Redesigning a minibinder against a clostridial dUTPase

The target was a dimeric dUTPase from Clostridium, a member of the all-alpha NTP pyrophosphatase (MazG) superfamily, and the sequence used may represent one domain of it.

Target sequence: MHIAKLFEIESKSDNKLFIDNSLSEYKIIARKHVQLHIALSDLASETKCYQYWIGKQKKLNADAILDKYIYCLKHIISLGLYNSYNDIDEIEIEPSEYCLSDQFLNLYIDINDLVISPSKDHFITLIEDYLSLGISLGFTEELITDSFSNCKKQLAL

Starting design: DPDDALFTPEGLRRTLAAVESGEIRYDILGRKEIHRLKLFAKRRELSPEAQAVFEEVLAAYEAISQ

The two are predicted to dock like this:
Amino acid sequence: MHIAKLFEIESKSDNKLFIDNSLSEYKIIARKHVQLHIALSDLASETKCYQYWIGKQKKLNADAILDKYIYCLKHIISLGLYNSYNDIDEIEIEPSEYCLSDQFLNLYIDINDLVISPSKDHFITLIEDYLSLGISLGFTEELITDSFSNCKKQLAL
Amino acid sequence: DPDDALFTPEGLRRTLAAVESGEIRYDILGRKEIHRLKLFAKRRELSPEAQAVFEEVLAAYEAISQ
């Protein structure tokens, strides 16, 4: 996937205009991480992958899943721009062999690794694992890229 | 880079010992640790000794997945 294009699209967003500049840099970073957890959890909620009980089969809303997937991806890309991790050109997406719930647990750990030990290696791992989740959700690279490019939703609204 | 220390022969032997002792288990955290190790190793040039220990780590972890 041409990840450099995603960085370019997000860098042209006017999200900077909505940042509360009275916050310290530490508090801005902390809130970005909390927002990532929220965005990822909203996606997990749409997939119903957390259900461990027998109940009525619920029809998944594929459009809502894609929308929340792209919204979370925008937050990940925005975090990379903020931390200057954006010198990545392409990422090869590998299908995960893990079920969705295991993938979500792994992604929560990936986000927390960035809190505890910020590095480009941890950031790339987060993006790689997040893109693998997209394949597991049935999305193609083309659909992800096109949906990201056409998304007009601003993160700060 | 604090993660570079993990890919010295000494760092990888500590990981191997953790797998062998059961500190790193075949569960979600252990699979995450090994998954991360694989992804980070792809982005580095390991010395021949480090490469050999890395392969021992992978083999040891595969053995406990059985």

The starting design was a helical minibinder of 66 residues that could not be placed on the target with confidence. All structures and outcomes described here were predicted by computation, and none was checked by experiment. In each round, one or more replacements were made in the best design so far, called the parent, and the variant was compared with it. Replacements were always in the binder, and every residue numbered above 66 belongs to the target.

Round 1. The variant I28->K + H35->G + R44->A was predicted to lower affinity. Positions 28 and 35 lay in the binder's third helix, and position 44 in the loop after it. Neither parent nor variant had a reliable placement, so contacts could not explain the difference. The starting design remained the parent.

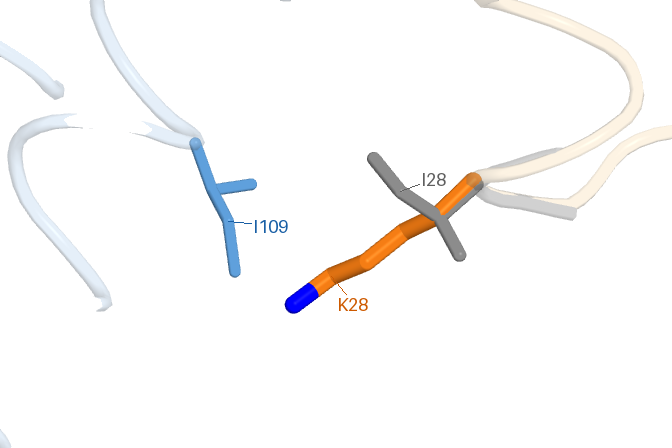
I28->K near target I109, with the old binder laid onto the new pose; in the close-ups, old side chains are gray, new ones orange and target residues blue. The close-ups each come from a single predicted structure, whose polar contacts are dashed; the text counts only contacts that most of the models share.

Round 2. The complex with the K32->H variant was predicted to be far tighter than that with the parent. The binder now had a defined position, with H32, in the third helix, resting against target N106 and I109 and hydrogen bonding to D110. A compact ring that offers both a flat face and a polar nitrogen probably suited this mixed patch better than a long, flexible lysine. H32 was carried forward.

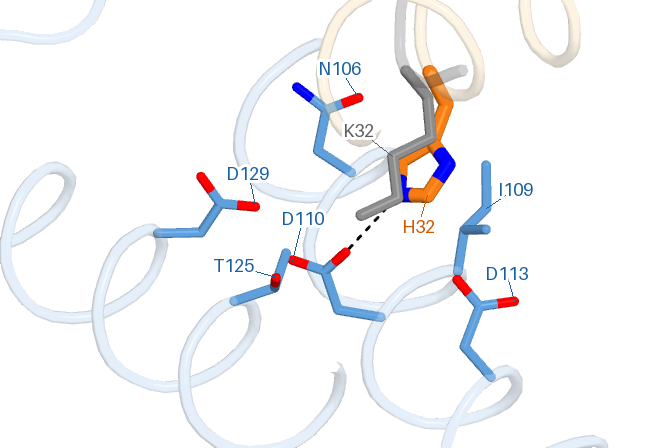
K32->H among target N106, I109, D110, D113, T125 and D129.

Round 3. D3->N + R43->Y appeared to impair predicted binding. In the first helix, N3 traded a like-charge approach to target D121 for a hydrogen bond and close contact. In the third, R43 had formed salt bridges with D121 and E128, hydrogen bonded to T125 and the D121 backbone, and lain against I124; tyrosine offered only a hydrogen bond to E128. New contacts from binder R31, L39 and K42 did not compensate. Losing the arginine was a plausible cause, although the replacements were not separated, and both were dropped.

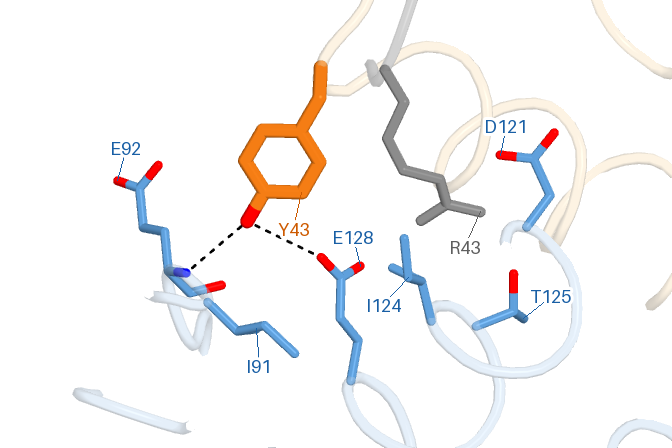
R43->Y with target I91, E92, D121, I124, T125 and E128.

Round 4. For D3->H, predicted binding went down. Histidine removed the like charge beside target D121, hydrogen bonded to that residue and touched H122, while binder L39 gained contact with T125. These changes looked favorable and did not account for the result. The parent was kept.

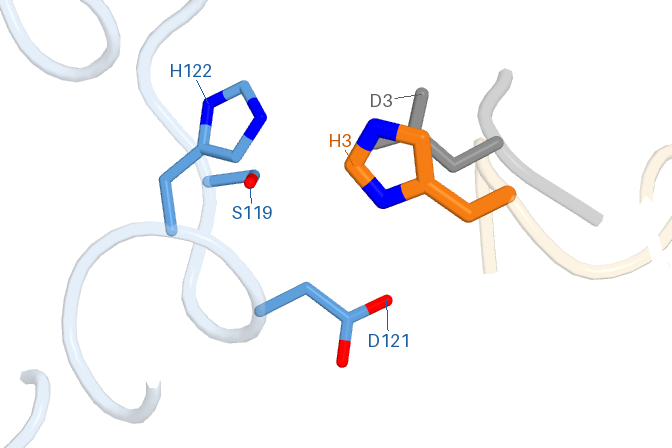
D3->H beside target S119, D121 and H122.

Round 5. R36->D was classed as lowering predicted affinity. R36, in the third helix, had formed a salt bridge with target D113 and leaned on H122, whereas aspartate put a negative charge near D110 and D113. Binder D3 and H32 found new contacts, but the H32 hydrogen bond to D110, the H35 contact with Y98 and the K38 salt bridge with E97 were lost. In this setting the charge reversal seemed to unsettle much of the helix, and it was not retained.

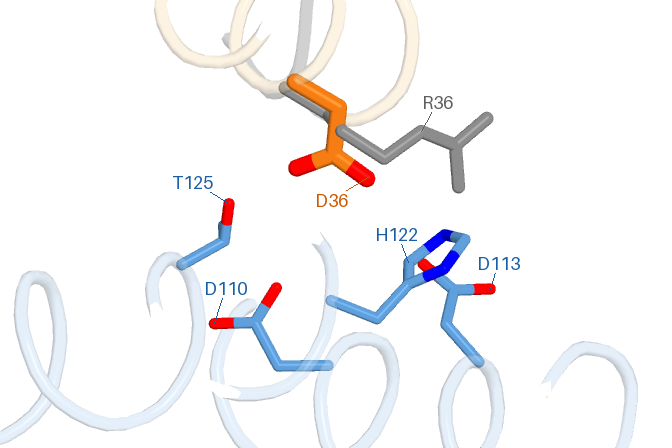
R36->D facing target D110, D113, H122 and T125.

Round 6. The F40->I variant was predicted to bind less tightly than the parent. F40, in the third helix, had lain across target D121 and H122, but isoleucine only grazed D121. Binder R36 shifted toward H122 and T125 and gave up its salt bridge with D113. The shorter, branched side chain probably lacked the reach to cover this surface. F40 stayed.

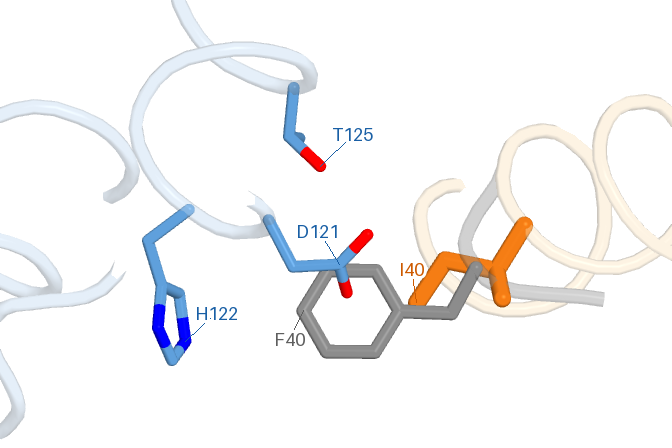
F40->I near target D121, H122 and T125.

Round 7. R31->Y + K42->L + R43->L appeared to impair predicted binding severely. The variant could no longer be positioned with confidence. In the parent, these third-helix residues had all paired with target carboxylates: R31 with D102, K42 with E94, and R43 with D121 and E128. R31 had also rested on Y98. Stripping so much positive charge from a helix facing an acidic surface was the likely problem, though no single replacement could be blamed. None was kept.

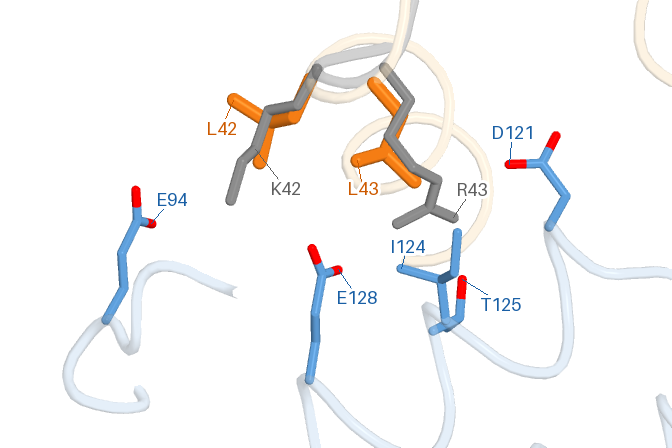
R43->L and K42->L, laid onto the earlier design's pose, with target E94, D121, I124, T125 and E128.

Round 8. With I28->W + H35->V, predicted binding fell steeply. The binder again lacked a dependable pose. I28 had made a hydrophobic contact with target L105, and H35 had lain against Y98 and D129 while hydrogen bonding to the latter. Tryptophan may have been too bulky, and valine could not supply the hydrogen bond, but their effects were not distinguished. The parent stood.

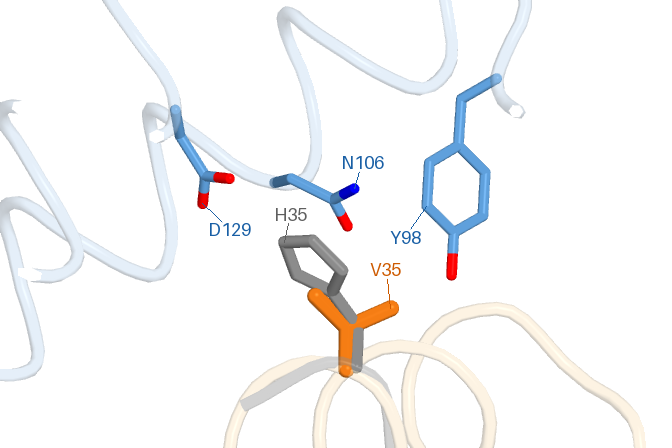
H35->V, laid onto the earlier design's pose, with target Y98, N106 and D129.

Round 9. The variant R31->I + H32->G + R44->Y was rated as greatly lowering predicted affinity. No convincing placement remained. The replacements removed the R31 salt bridge with target D102, the H32 ring that had met N106, I109 and D110, and the R44 salt bridge with D121. Glycine also tends to destabilize a helix. Any of these could have contributed, and all were discarded.

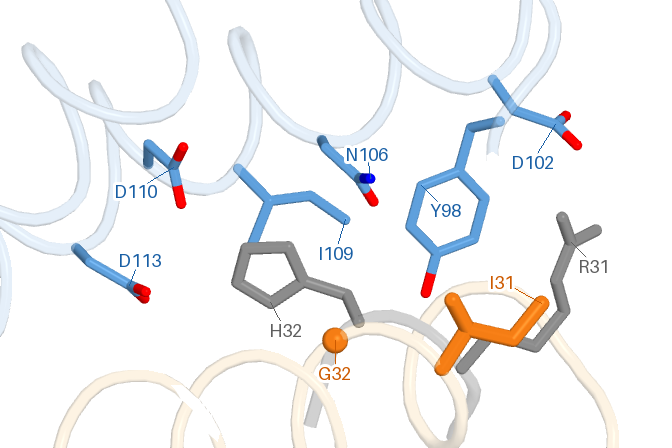
H32->G and R31->I, laid onto the earlier design's pose, with target Y98, D102, N106, I109, D110 and D113.

Round 10. The complex with the R44->Q variant was predicted to be far weaker than that with the parent. From the loop after the third helix, R44 had formed a salt bridge with target D121; with glutamine there, the whole binder's placement became uncertain. Glutamine is polar but shorter and uncharged, which suggested that the charge and reach of arginine mattered. This fitted the poorer variants carrying alanine or tyrosine here, and R44 was retained.

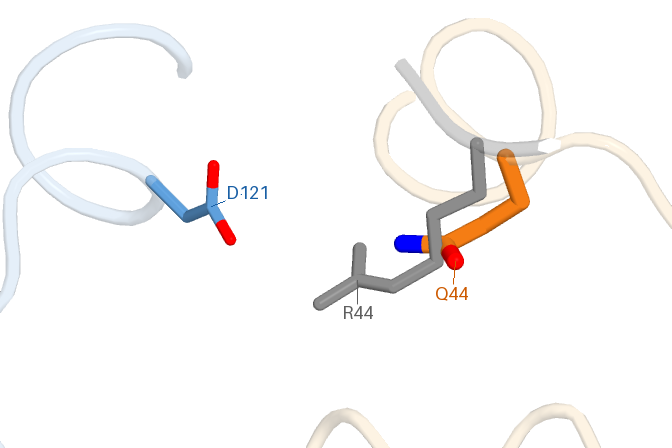
R44->Q beside target D121.

Round 11. L39->R appeared to improve predicted binding. Leucine, in the third helix, had only brushed target T125, E128 and D129. Arginine lay along T125 and E128, formed salt bridges with E128 and D129, and hydrogen bonded to S132. Its long chain evidently crossed the gap and delivered a positive charge to an acidic patch that leucine had left largely unused. This variant became the parent.

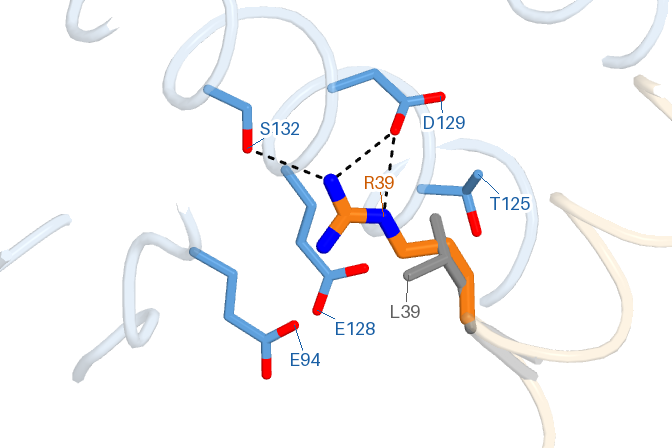
L39->R among target E94, T125, E128, D129 and S132.

Round 12. When R36->D was tried in the new parent, predicted binding went down. As before, the salt bridge with target D113 and the contact with H122 gave way to a like-charge approach to D110 and D113. New hydrogen bonds from binder D3 to S119, and from H32 to N106 and D113, apparently did not offset this. R36 stayed.

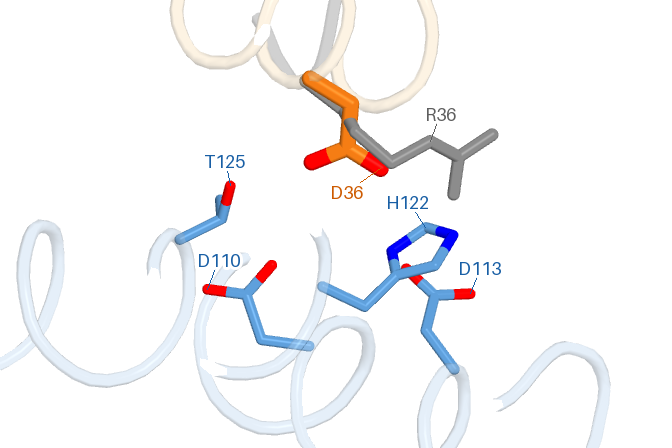
R36->D with target D110, D113, H122 and T125.

Round 13. K42->M was classed as sharply lowering predicted affinity. Methionine preserved the lysine's contact with E94, in a target loop, but could not form its salt bridge. Binder R39 gained a hydrogen bond to the E128 backbone, to no overall benefit. Because the two side chains are similar in size, the comparison pointed to charge as the important property at position 42. The lysine was kept.

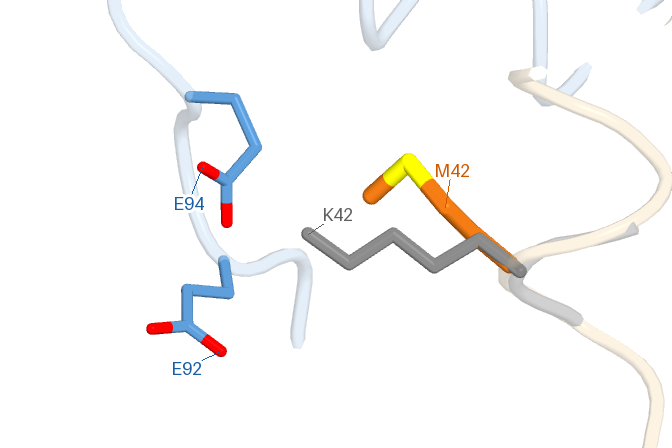
K42->M near target E92 and E94.

Round 14. The R39->N variant was predicted to bind far less tightly than the parent. Asparagine touched only target T125, losing the salt bridges with E128 and D129 and the hydrogen bond to S132. Binder K42 picked up a salt bridge with E128, while R36 lost contact with H122. With both leucine and asparagine inferior to arginine, position 39 seemed to need length and positive charge. R39 remained.

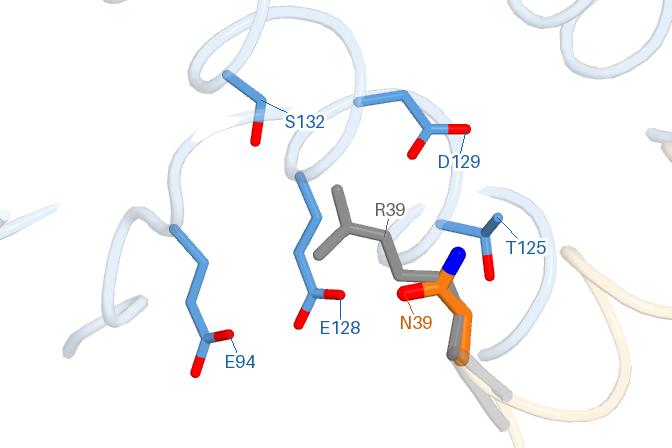
R39->N with target E94, T125, E128, D129 and S132.

Round 15. D1->S + D3->H appeared to improve predicted binding. Both aspartates, at the binder's N-terminal end, had placed negative charge near target D121. S1 instead hydrogen bonded to D121, while H3 hydrogen bonded to S119 and rested against D121 and H122. D3->H alone had fared worse in round 4, where it hydrogen bonded to D121, so its value may have depended on serine taking that role. However, D1->S was never tested alone, and the parent had since acquired R39. Both replacements were carried forward.

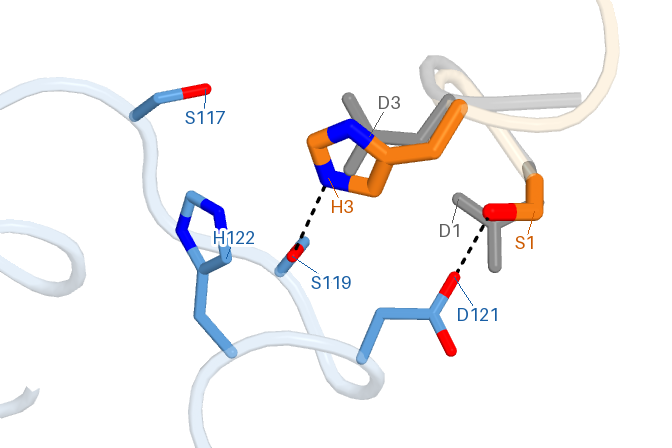
D3->H and D1->S beside target S117, S119, D121 and H122.

Round 16. For R14->A, predicted binding was essentially flat. Position 14 lay in the second helix, and neither side chain made persistent contact with the target. Unlike the arginines at the interface, this one seemed dispensable, but removing it brought no advantage and the parent was kept.

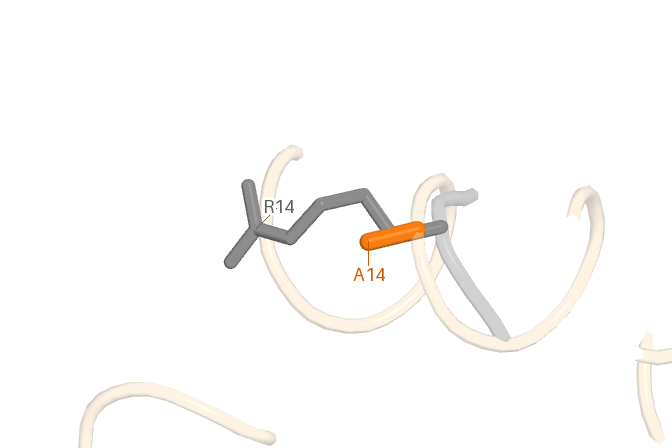
R14->A, with no target residue close enough to be drawn.

Round 17. The variant R36->D + F40->M + A63->E was rated as enhancing predicted affinity. D36 gave up the salt bridge with target D113 and sat near its like charge, but now hydrogen bonded to H122 and T125 and was no longer close to D110. M40 kept contact with D121 but not H122, and position 63, in the fourth helix, stayed clear of the target. Binder P2 and H3 settled against S119, although D4 approached the like charge of D121, and R31 and H32 lost hydrogen bonds to N106. Since R36->D alone had twice fared worse, its surroundings probably mattered; flexible methionine may have left it room to reach H122. No variant isolated the cause, and all three replacements were carried forward.

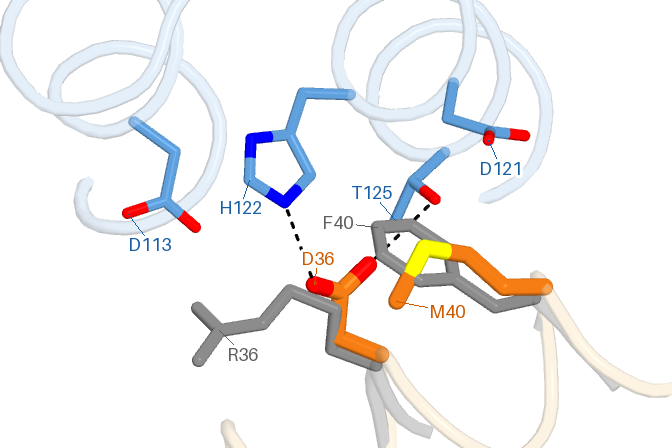
R36->D and F40->M with target D113, D121, H122 and T125.

Round 18. The complex with the H3->M variant was predicted to be weaker than that with the parent. Methionine still touched target D121, but lost the hydrogen bond to S119 and the contacts with S119 and H122. With S1 in place, a polar ring seemed to suit this spot better than a nonpolar chain. H3 was retained.

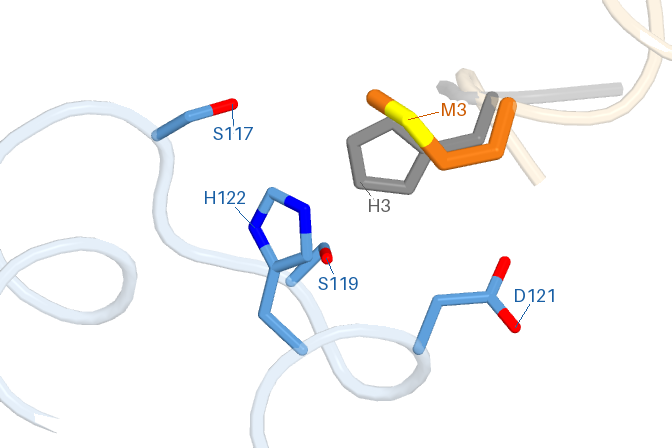
H3->M near target S117, S119, D121 and H122.

Round 19. S1->M + H35->L appeared to impair predicted binding greatly. The binder lost its well-defined placement. S1 had hydrogen bonded to target D121, and H35 to D129 while lying against Y98; neither new side chain could form such bonds. Every variant lacking H35 had fared worse, but each carried other replacements, so its importance remained an inference. The parent was kept.

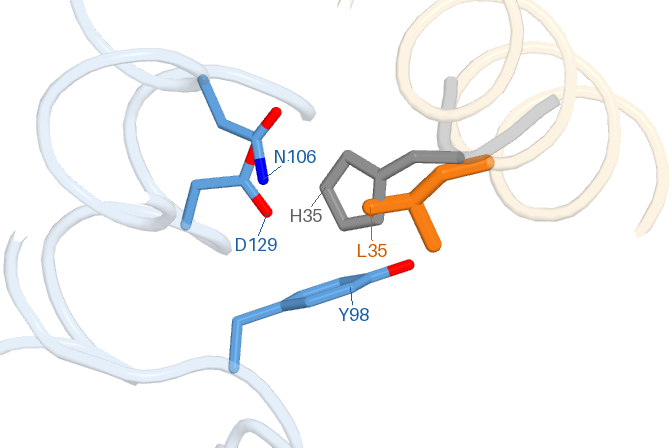
H35->L, laid onto the earlier design's pose, with target Y98, N106 and D129.

The best design overall was that of round 17, which differed from the start by D1->S + D3->H + K32->H + R36->D + L39->R + F40->M + A63->E. Its interface was modelled with confidence, and it was predicted to bind far better than the starting design.

Final design: SPHDALFTPEGLRRTLAAVESGEIRYDILGRHEIHDLKRMAKRRELSPEAQAVFEEVLAAYEEISQ

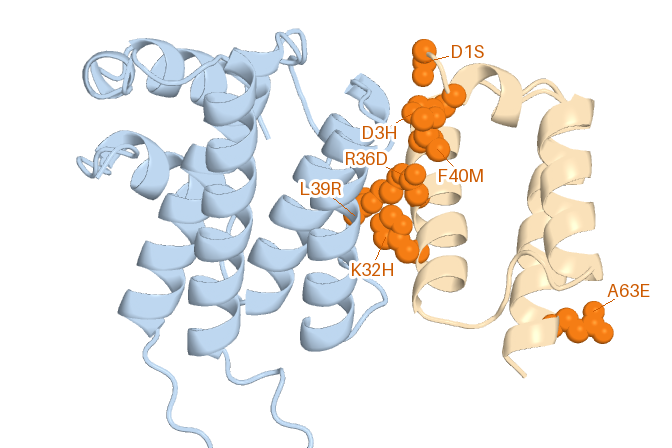
The final complex, with the target in pale blue, the binder in pale orange and the side chains that differ from the start as orange spheres.

The predictions favored a binder that laid its third helix along the target's acidic surface and met it with long, positive side chains. Single replacements supported R39 against target E128 and D129, K42 against E94, and R44 against D121. Binder R31, K38 and R43 extended the pattern to D102, E97, D121 and E128, though they were not tested individually. Histidine was favored at position 32, beside target N106, I109 and D110, and less certainly at 35, beside Y98 and D129, while I28 supplied a hydrophobic contact with L105.

Near target S119, D121 and H122, the predictions favored S1 and H3 together, with phenylalanine or, in combination, methionine at binder position 40. They disfavored neutralizing the salt-bridging residues, replacing the interface histidines with nonpolar side chains, and putting isoleucine at 40. Aspartate at 36 was best avoided as a lone replacement, having been favored only in the combination where it hydrogen bonded to target H122 and T125.